# Reading an antibody interface on a GIY-YIG domain-containing protein

The surface this antibody covers is a patchwork of strands, loops and short stretches of helix, with nonpolar side chains lying among charged and polar ones. It belongs to a GIY-YIG domain-containing protein from Desulfovibrionaceae, and the binder is an Fv, a pair of heavy and light variable domains.

Target sequence: MFKQKNWPFTGKSGTEYTLGIFAKTRPIPEYGGVYILAYTHPRGHRAGFKVNVLYIGKTRNFRKELENPPQADRLWEGNWNCIYLLRIDEPERRKEVLADLVAGNEISCQ

Starting design: VH: QVQLVQSGAEVKKPGASVKVSCKAFGYTLTDNLLHWVRQAPGQGLEWVGWIDPLFNETNYAQKFQGRVTMTRDTSISTAYMELSRLRSDDTAVYYCARESDFGLGFAIWGQGTMVTVSS VL: DIQMTQSPSSVSASVGDRVTIACRASESVRINLNWYQQRPGKAPQLLIYAAKFLESGVPSRFSGSGSGTDFTLTINSLQPEDFATYYCQQLSRWPATFGGGTKLEIK

The two are predicted to dock like this:
Amino acid sequence: MFKQKNWPFTGKSGTEYTLGIFAKTRPIPEYGGVYILAYTHPRGHRAGFKVNVLYIGKTRNFRKELENPPQADRLWEGNWNCIYLLRIDEPERRKEVLADLVAGNEISCQ
Amino acid sequence: QVQLVQSGAEVKKPGASVKVSCKAFGYTLTDNLLHWVRQAPGQGLEWVGWIDPLFNETNYAQKFQGRVTMTRDTSISTAYMELSRLRSDDTAVYYCARESDFGLGFAIWGQGTMVTVSS
Amino acid sequence: DIQMTQSPSSVSASVGDRVTIACRASESVRINLNWYQQRPGKAPQLLIYAAKFLESGVPSRFSGSGSGTDFTLTINSLQPEDFATYYCQQLSRWPATFGGGTKLEIK
């Protein structure tokens, strides 16, 4: 069993962001930042995990936001099981990081 | 390398309390939810609840609400489950188990702690 | 609460047989269904998670399938070490719930 505490995501700029891993089932913190919602599962014939990004967003309160996440129907259909969080207290920095991550990642929910 | 080691067997009288410990090795206790699951002799598995050691938040099955308390001491990488007002049907093996990083099951279990409640 | 119903409650089989165990949820759990093996006197061991993915070290003769409410665990070509009790578990909602178990006995 391999444990993953954090997961790296790269933005369009090449900046690598290290996001904390939260299974959908666990308590979500009340601070804000940028979040990634995903279906994370083992790779088939290879070691490690594949992260299928379903949605990327920002909020000032993760817990409040994710009680009623955007595009809930698409998340359910995409087998959403995992949340990745990056704490960012500054609103303008949230905007910048979100834009970079959205531009740099394939997002499966259309 | 990753391991959960539980405290030893307990024999208690009805009405007493028991506190079972679960020490984490090879990982940081606050990384994952820690669950408690019990199994009465010859019976199936019954979920008692979980603690999130990071936020010190808990969630208990309704059956145990008011009788169970889950705590942790992160300085010694140890979680605890205390069950009060014991009765004979609380006789069971109590397991701690770590939920995976992605909510994909419990791959790491303690060895179990037998708690026997008898007069 | 989501009730998990396993069938059969026990099955007798021989080494080399193929066995299928069913698990039914009272409401949809999508793919959030796990399977555990428990040998007598031992803690449960995770076999399969997210309905179909094998835990590290689990032999390929084990497989899982299903989504929503109906799931199966299949063991191809039973080995002596496979005689144990098997439990399904949903992790879609709290409280987490287990099936009642299926005891697989040698015959």

Binder residues are marked heavy or light and numbered sequentially along each chain, without an antibody numbering scheme. All structures and outcomes here are computed predictions, untested by experiment. Each round makes one swap in the best design so far, and only improvements are carried forward.

## Round 1: Heavy position 102

Problem: Heavy F102, in CDR-H3, nestles among target W7, I21, T40, F49 and C82. Would F to L at position 102 strengthen the binder's grip?

Solution: No, the predicted grip weakens, and phenylalanine stays. The leucine cannot be placed reliably, so its contacts are unknown. A smaller side chain may fill this largely nonpolar patch less well than an aromatic ring.

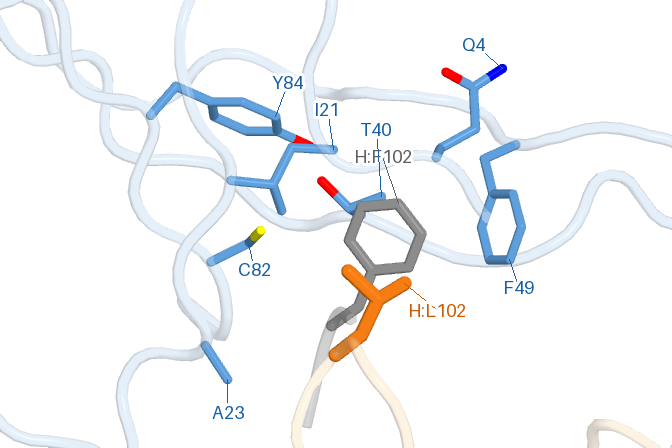
Heavy F to L at position 102, with the old side chain gray, the new one orange, and target residues including I21, T40, F49 and C82 blue. In every panel, a dashed line is a polar contact in that particular model; a bond that most other predictions lack is treated as absent in the text.

## Round 2: Light position 32

Problem: Light N32, in CDR-L1, makes no lasting contact with the target. Imagine a version differing only by N to F at position 32. How would its affinity compare?

Solution: Predicted affinity is much higher, and the swap is kept. The ring lies against target N79 and N81, probably filling space that asparagine leaves open. Elsewhere, heavy F55 reaches target I28, while light R30 loses hydrogen bonds to target E77 and N79.

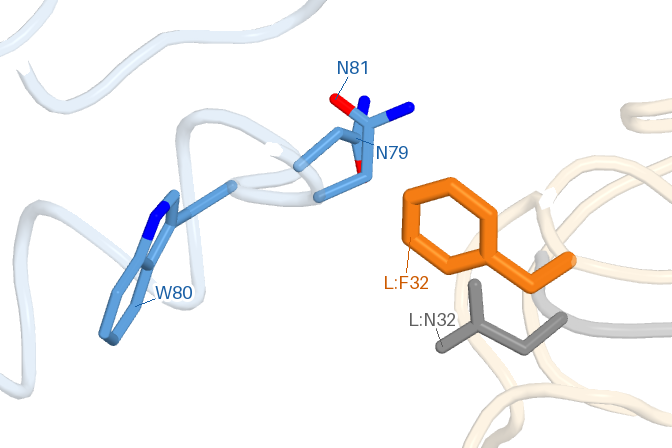
Light N to F at position 32, beside target N79, W80 and N81.

## Round 3: Light position 94

Problem: Light W94, in CDR-L3, rests on target T25 and hydrogen-bonds to its backbone. What does W to E at position 94 mean for binding?

Solution: Predicted binding is greatly reduced, so tryptophan stays. Glutamate still touches target T25, but the hydrogen bond is gone. The likely reason is that a carboxylate offers neither the indole's hydrogen-bond donor nor its broad surface.

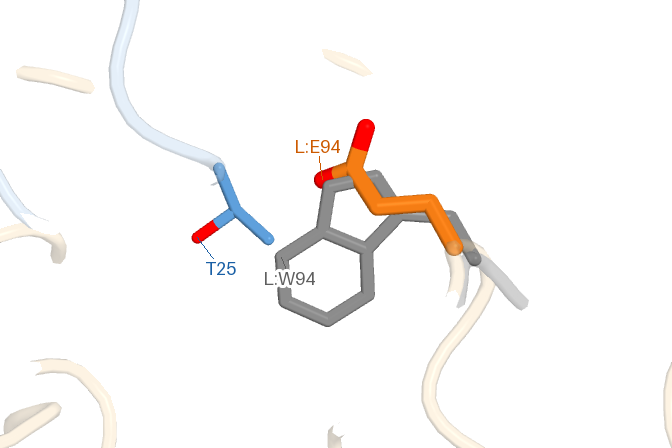
Light W to E at position 94, beside target T25.

## Round 4: Light position 92

Problem: Light S92, in CDR-L3, only grazes target T25. Would S to A at position 92 tighten the hold on the target?

Solution: Yes, modelled binding strengthens, and alanine joins the best design so far. It settles against target W76, while light R30 gains hydrogen bonds to the backbone of target W76 and E77. Removing a hydroxyl plausibly makes this position a better neighbour for an aromatic ring.

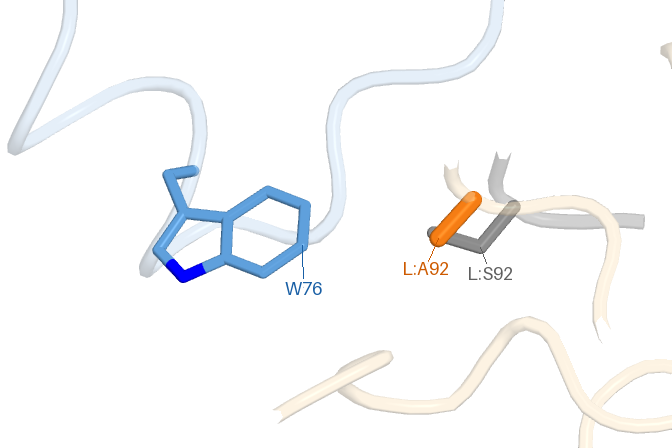
Light S to A at position 92, beside target W76.

## Round 5: Light position 29

Problem: Light V29, in CDR-L1, brushes target W76. Picture the best design so far with only V to I at position 29. How would affinity compare?

Solution: Predicted affinity is comparable, and valine remains. Isoleucine makes equally little contact with target W76, although light F32 now leans on that residue. The extra carbon seems tolerated without adding anything useful.

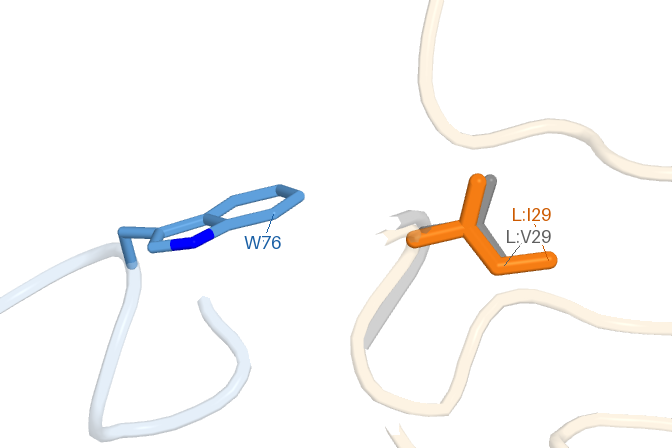
Light V to I at position 29, near target W76.

## Round 6: Heavy position 52

Problem: Heavy D52, in CDR-H2, forms a salt bridge with target R26 and sits against target P27. How would you summarise the effect of D to W at position 52?

Solution: Computed binding falls sharply, and the swap is dropped. Tryptophan touches both residues but cannot form the salt bridge, and heavy F55 loses contact with target P27 and I28. Lost charge pairing and crowding probably both contribute.

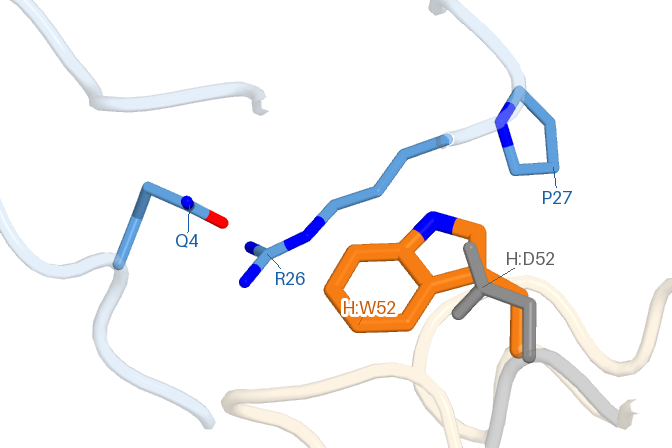
Heavy D to W at position 52, with target Q4, R26 and P27.

## Round 7: Light position 32

Problem: Light F32 lies against target N79 and N81. Would F to M at position 32 strengthen the grip?

Solution: No, the grip is predicted to weaken, so phenylalanine stays. Methionine keeps contact with target N81 but gives up N79, and light A92 parts from target W76. A flat ring apparently covers this stretch better than a flexible chain.

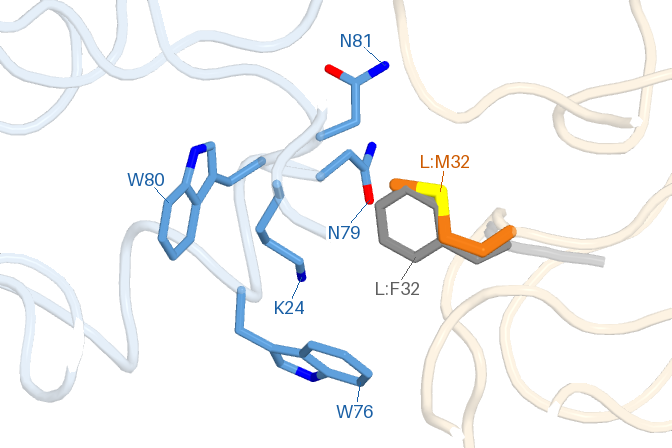
Light F to M at position 32, with target residues including W76, N79 and N81.

## Round 8: Light position 29

Problem: Light V29 has only glancing contact with target W76. Suppose the sole change is V to W at position 29. Where would affinity stand?

Solution: Predicted affinity is far lower, and valine is retained. Tryptophan still only skims target W76, and light A92 loses its contact there. These small changes hardly explain so large a drop. Perhaps a position that accepts isoleucine cannot house tryptophan without distorting the loop.

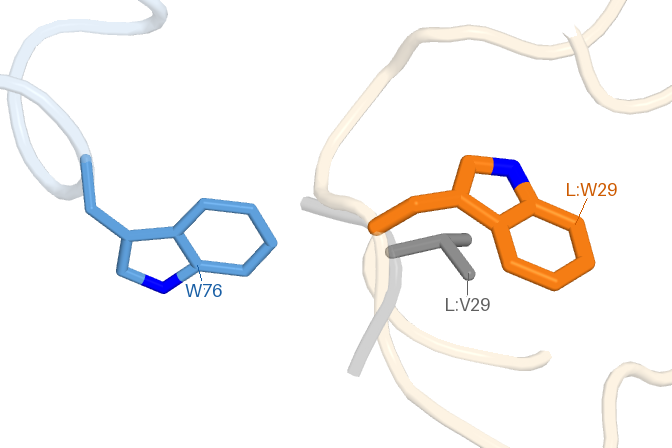
Light V to W at position 29, near target W76.

## Round 9: Light position 92

Problem: Light A92 sits against target W76. What is the binding consequence of A to V at position 92?

Solution: Modelled binding is essentially unaltered, so alanine stays. Valine also meets target W76, and light I31 picks up target Y39. Either small nonpolar side chain seems to serve here, with no clear reward for extra bulk.

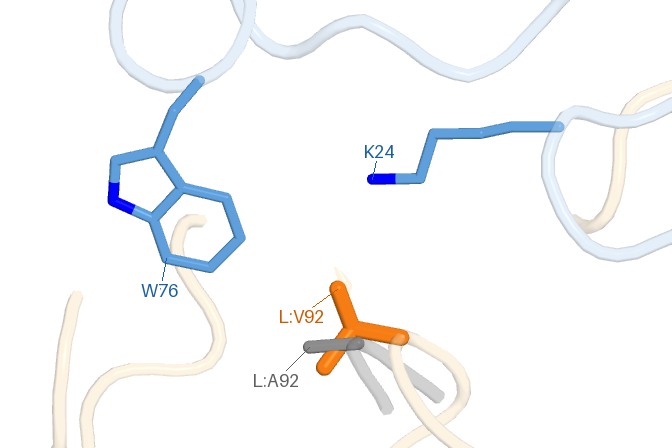
Light A to V at position 92, with target K24 and W76.

## Round 10: Light position 30

Problem: Light R30, in CDR-L1, lies along target W76 and E77, hydrogen-bonding to their backbone and to target N79. Would R to Y at position 30 improve the hold?

Solution: No, the predicted hold is much weaker, and arginine stays. Tyrosine keeps only the packing against target W76, with none of the hydrogen bonds. Arginine's long reach and multiple donors probably suit the end of this helix in a way that a rigid phenol cannot.

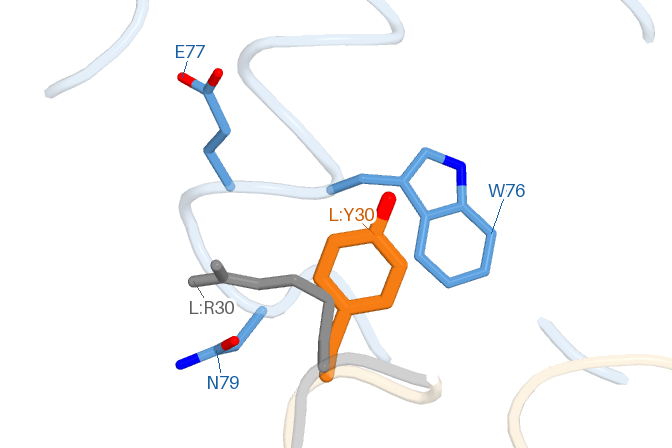
Light R to Y at position 30, with target W76, E77 and N79.

## Round 11: Heavy position 52

Problem: Heavy D52 pairs with the charge of target R26 and touches target P27. Imagine only D to E at position 52. How would affinity compare?

Solution: Computed affinity is lower, so aspartate remains. Glutamate preserves the salt bridge, but heavy T30 loses its backbone hydrogen bond to target R26, and light A92 leaves target W76. Charge alone appears insufficient, as the longer side chain may disturb the surrounding fit.

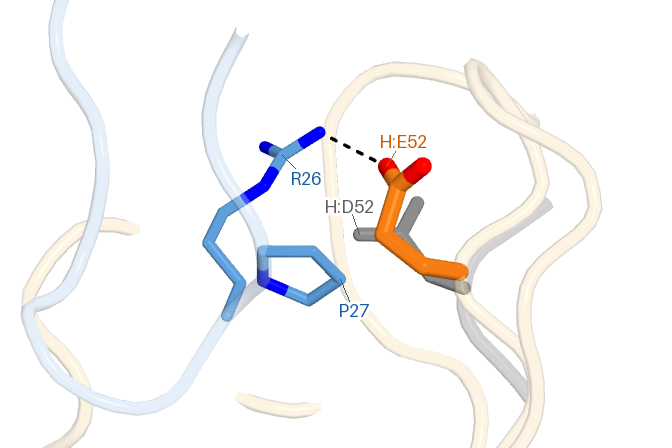
Heavy D to E at position 52, with target R26 and P27.

## Round 12: Light position 31

Problem: Light I31, in CDR-L1, rests against target N79. How would you sum up the effect of I to Y at position 31?

Solution: Predicted binding is greatly reduced, and the swap is set aside. The tyrosine's placement is uncertain, so contacts cannot explain the result. One possibility is that the long ring does not fit the space isoleucine occupies.

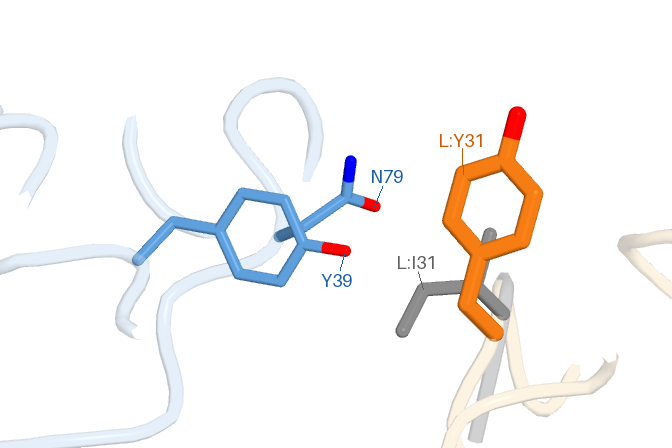
Light I to Y at position 31, with target Y39 and N79.

## Round 13: Light position 49

Problem: Light Y49, a framework residue, leans on target P42. Would Y to M at position 49 strengthen the grip?

Solution: Yes, predicted binding strengthens, and methionine is carried forward. It also touches target P42, while light I31 gains target Y39 and light A92 loses target W76. The contacts give no clear explanation, though a flexible side chain may mould more easily around the proline.

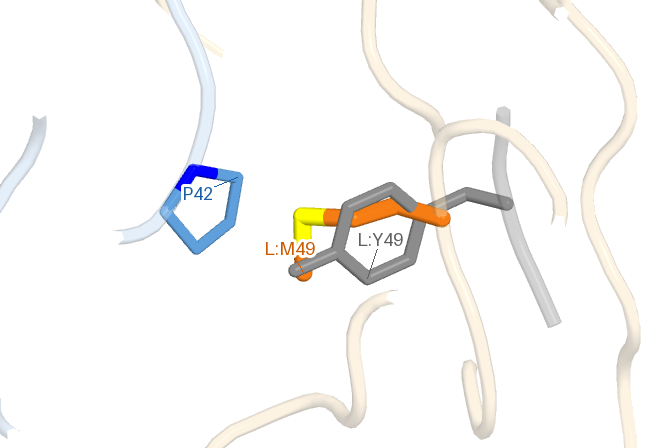
Light Y to M at position 49, beside target P42.

## Round 14: Light position 31

Problem: Light I31 now touches both target Y39 and N79. Consider a version differing only by I to L at position 31. How would its affinity compare?

Solution: Expected affinity is roughly unchanged, and isoleucine stays. Leucine meets the same target residues. Taken with the tyrosine result, this suggests that a medium aliphatic side chain fits, wherever it branches.

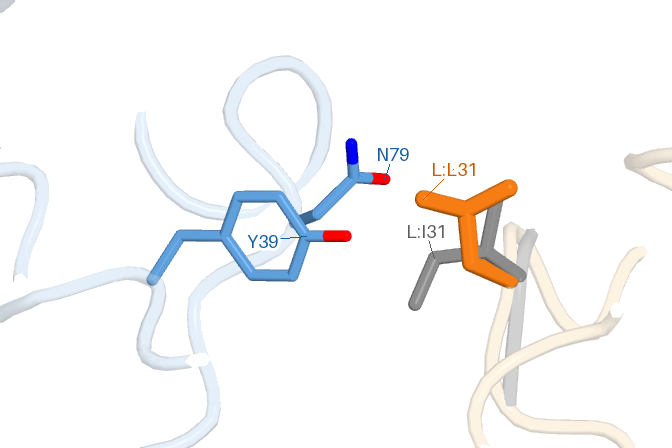
Light I to L at position 31, with target Y39 and N79.

## Round 15: Heavy position 104

Problem: Heavy L104, in CDR-H3, lightly brushes target T40, H41, P42 and N81. What does L to S at position 104 do to binding?

Solution: Modelled binding is reduced, so leucine remains. Serine makes no consistent contact, and heavy F102 loses its backbone hydrogen bond to target N81. Leucine may help hold the loop in position despite touching the target so lightly.

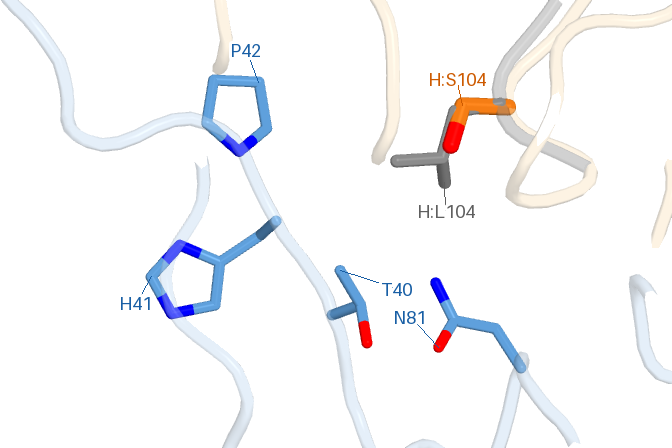
Heavy L to S at position 104, with target T40, H41, P42 and N81.

## Round 16: Heavy position 30

Problem: Heavy T30, in CDR-H1, just reaches target K3 and R26. Would T to D at position 30 tighten the grip?

Solution: No, predicted binding stays roughly where it was, and threonine is kept. Aspartate only grazes target F2 and R26 and forms no salt bridge. Being near positive residues probably counts for little unless the charges actually pair.

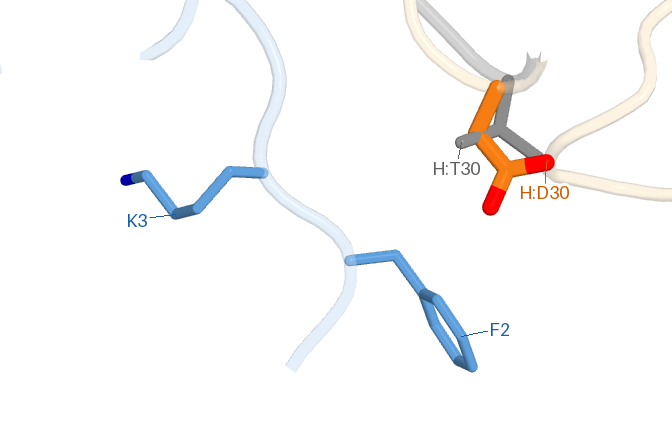
Heavy T to D at position 30, near target F2 and K3.

## Round 17: Heavy position 52

Problem: Heavy D52 still has its salt bridge to target R26 and its contact with target P27. Imagine only D to K at position 52. Where would affinity stand?

Solution: Predicted affinity is far lower, and aspartate stays. The binder shifts on the target, leaving lysine in faint contact with target K24. Heavy L33, W50 and F55 lose target R26, P27 and P29, respectively. Repulsion from target R26 is a likely cause, consistent with glutamate costing less than either non-acidic replacement.

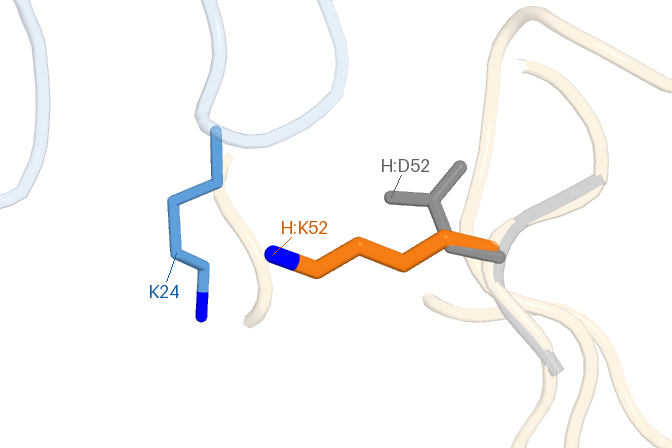
Heavy D to K at position 52, near target K24, with the old binder laid onto the new pose.

## Round 18: Heavy position 55

Problem: Heavy F55, in CDR-H2, spreads across target F22, P27, I28 and P29. How would you summarise the effect of F to I at position 55?

Solution: Computed binding is reduced, so phenylalanine stays. Isoleucine reaches only target P27. It is similarly nonpolar, but apparently lacks the breadth to span this proline-rich patch.

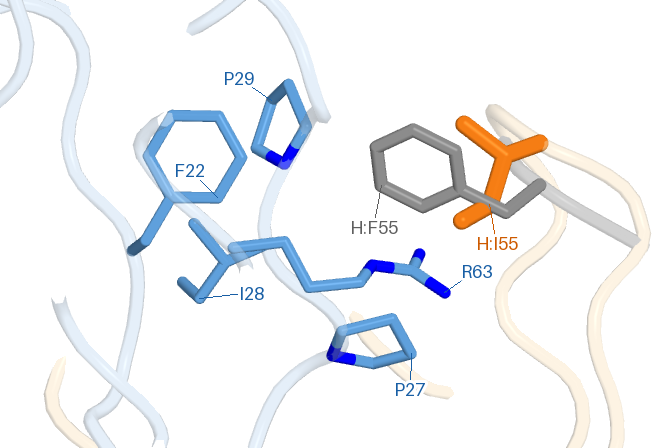
Heavy F to I at position 55, with target F22, P27, I28, P29 and R63.

## The best design and what this target wants

The best design overall carries three light-chain swaps: N to F at position 32, S to A at position 92 and Y to M at position 49. Its predicted binding is far better than that of the starting design, and its interface is modelled with confidence.

Final design: VH: QVQLVQSGAEVKKPGASVKVSCKAFGYTLTDNLLHWVRQAPGQGLEWVGWIDPLFNETNYAQKFQGRVTMTRDTSISTAYMELSRLRSDDTAVYYCARESDFGLGFAIWGQGTMVTVSS VL: DIQMTQSPSSVSASVGDRVTIACRASESVRIFLNWYQQRPGKAPQLLIMAAKFLESGVPSRFSGSGSGTDFTLTINSLQPEDFATYYCQQLARWPATFGGGTKLEIK

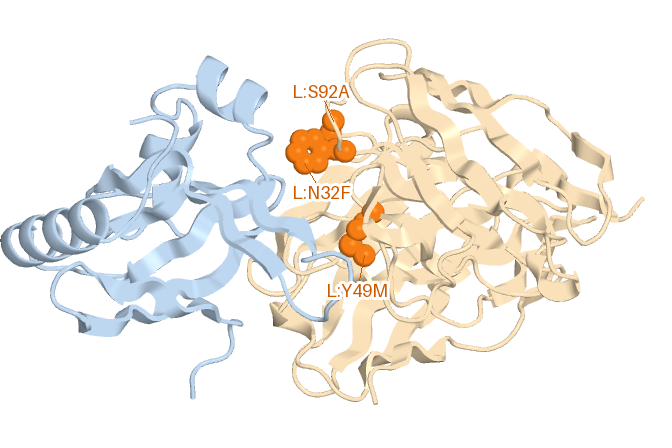
The whole final complex, with the target pale blue, the binder pale orange and the side chains that differ from the start as orange spheres.

On the heavy chain, the predictions favor a short acid and broad nonpolar rings. Heavy D52 pairs with target R26, heavy F55 covers target F22 and P27 through P29, and heavy F102 sits among target I21, T40, F49 and C82, perhaps supported by heavy L104. Heavy E57 and D101 form salt bridges with target R63 and K5, respectively, though no round tests their worth.

On the light chain, they favor hydrogen-bond donors facing the target's backbone: light R30 at target W76 and E77, and light W94 at target T25. They also prefer phenylalanine at light 32 against target N79 and N81, methionine over tyrosine at light 49, alanine or valine at light 92, and isoleucine or leucine at light 31.

The same predictions argue against lengthening the acid at heavy 52 or replacing it with a bulky or positive residue, trading the interface phenylalanines for aliphatic chains, and shrinking heavy L104 to serine. They also disfavor giving up light R30 or W94, or putting large aromatics at light 29 and 31.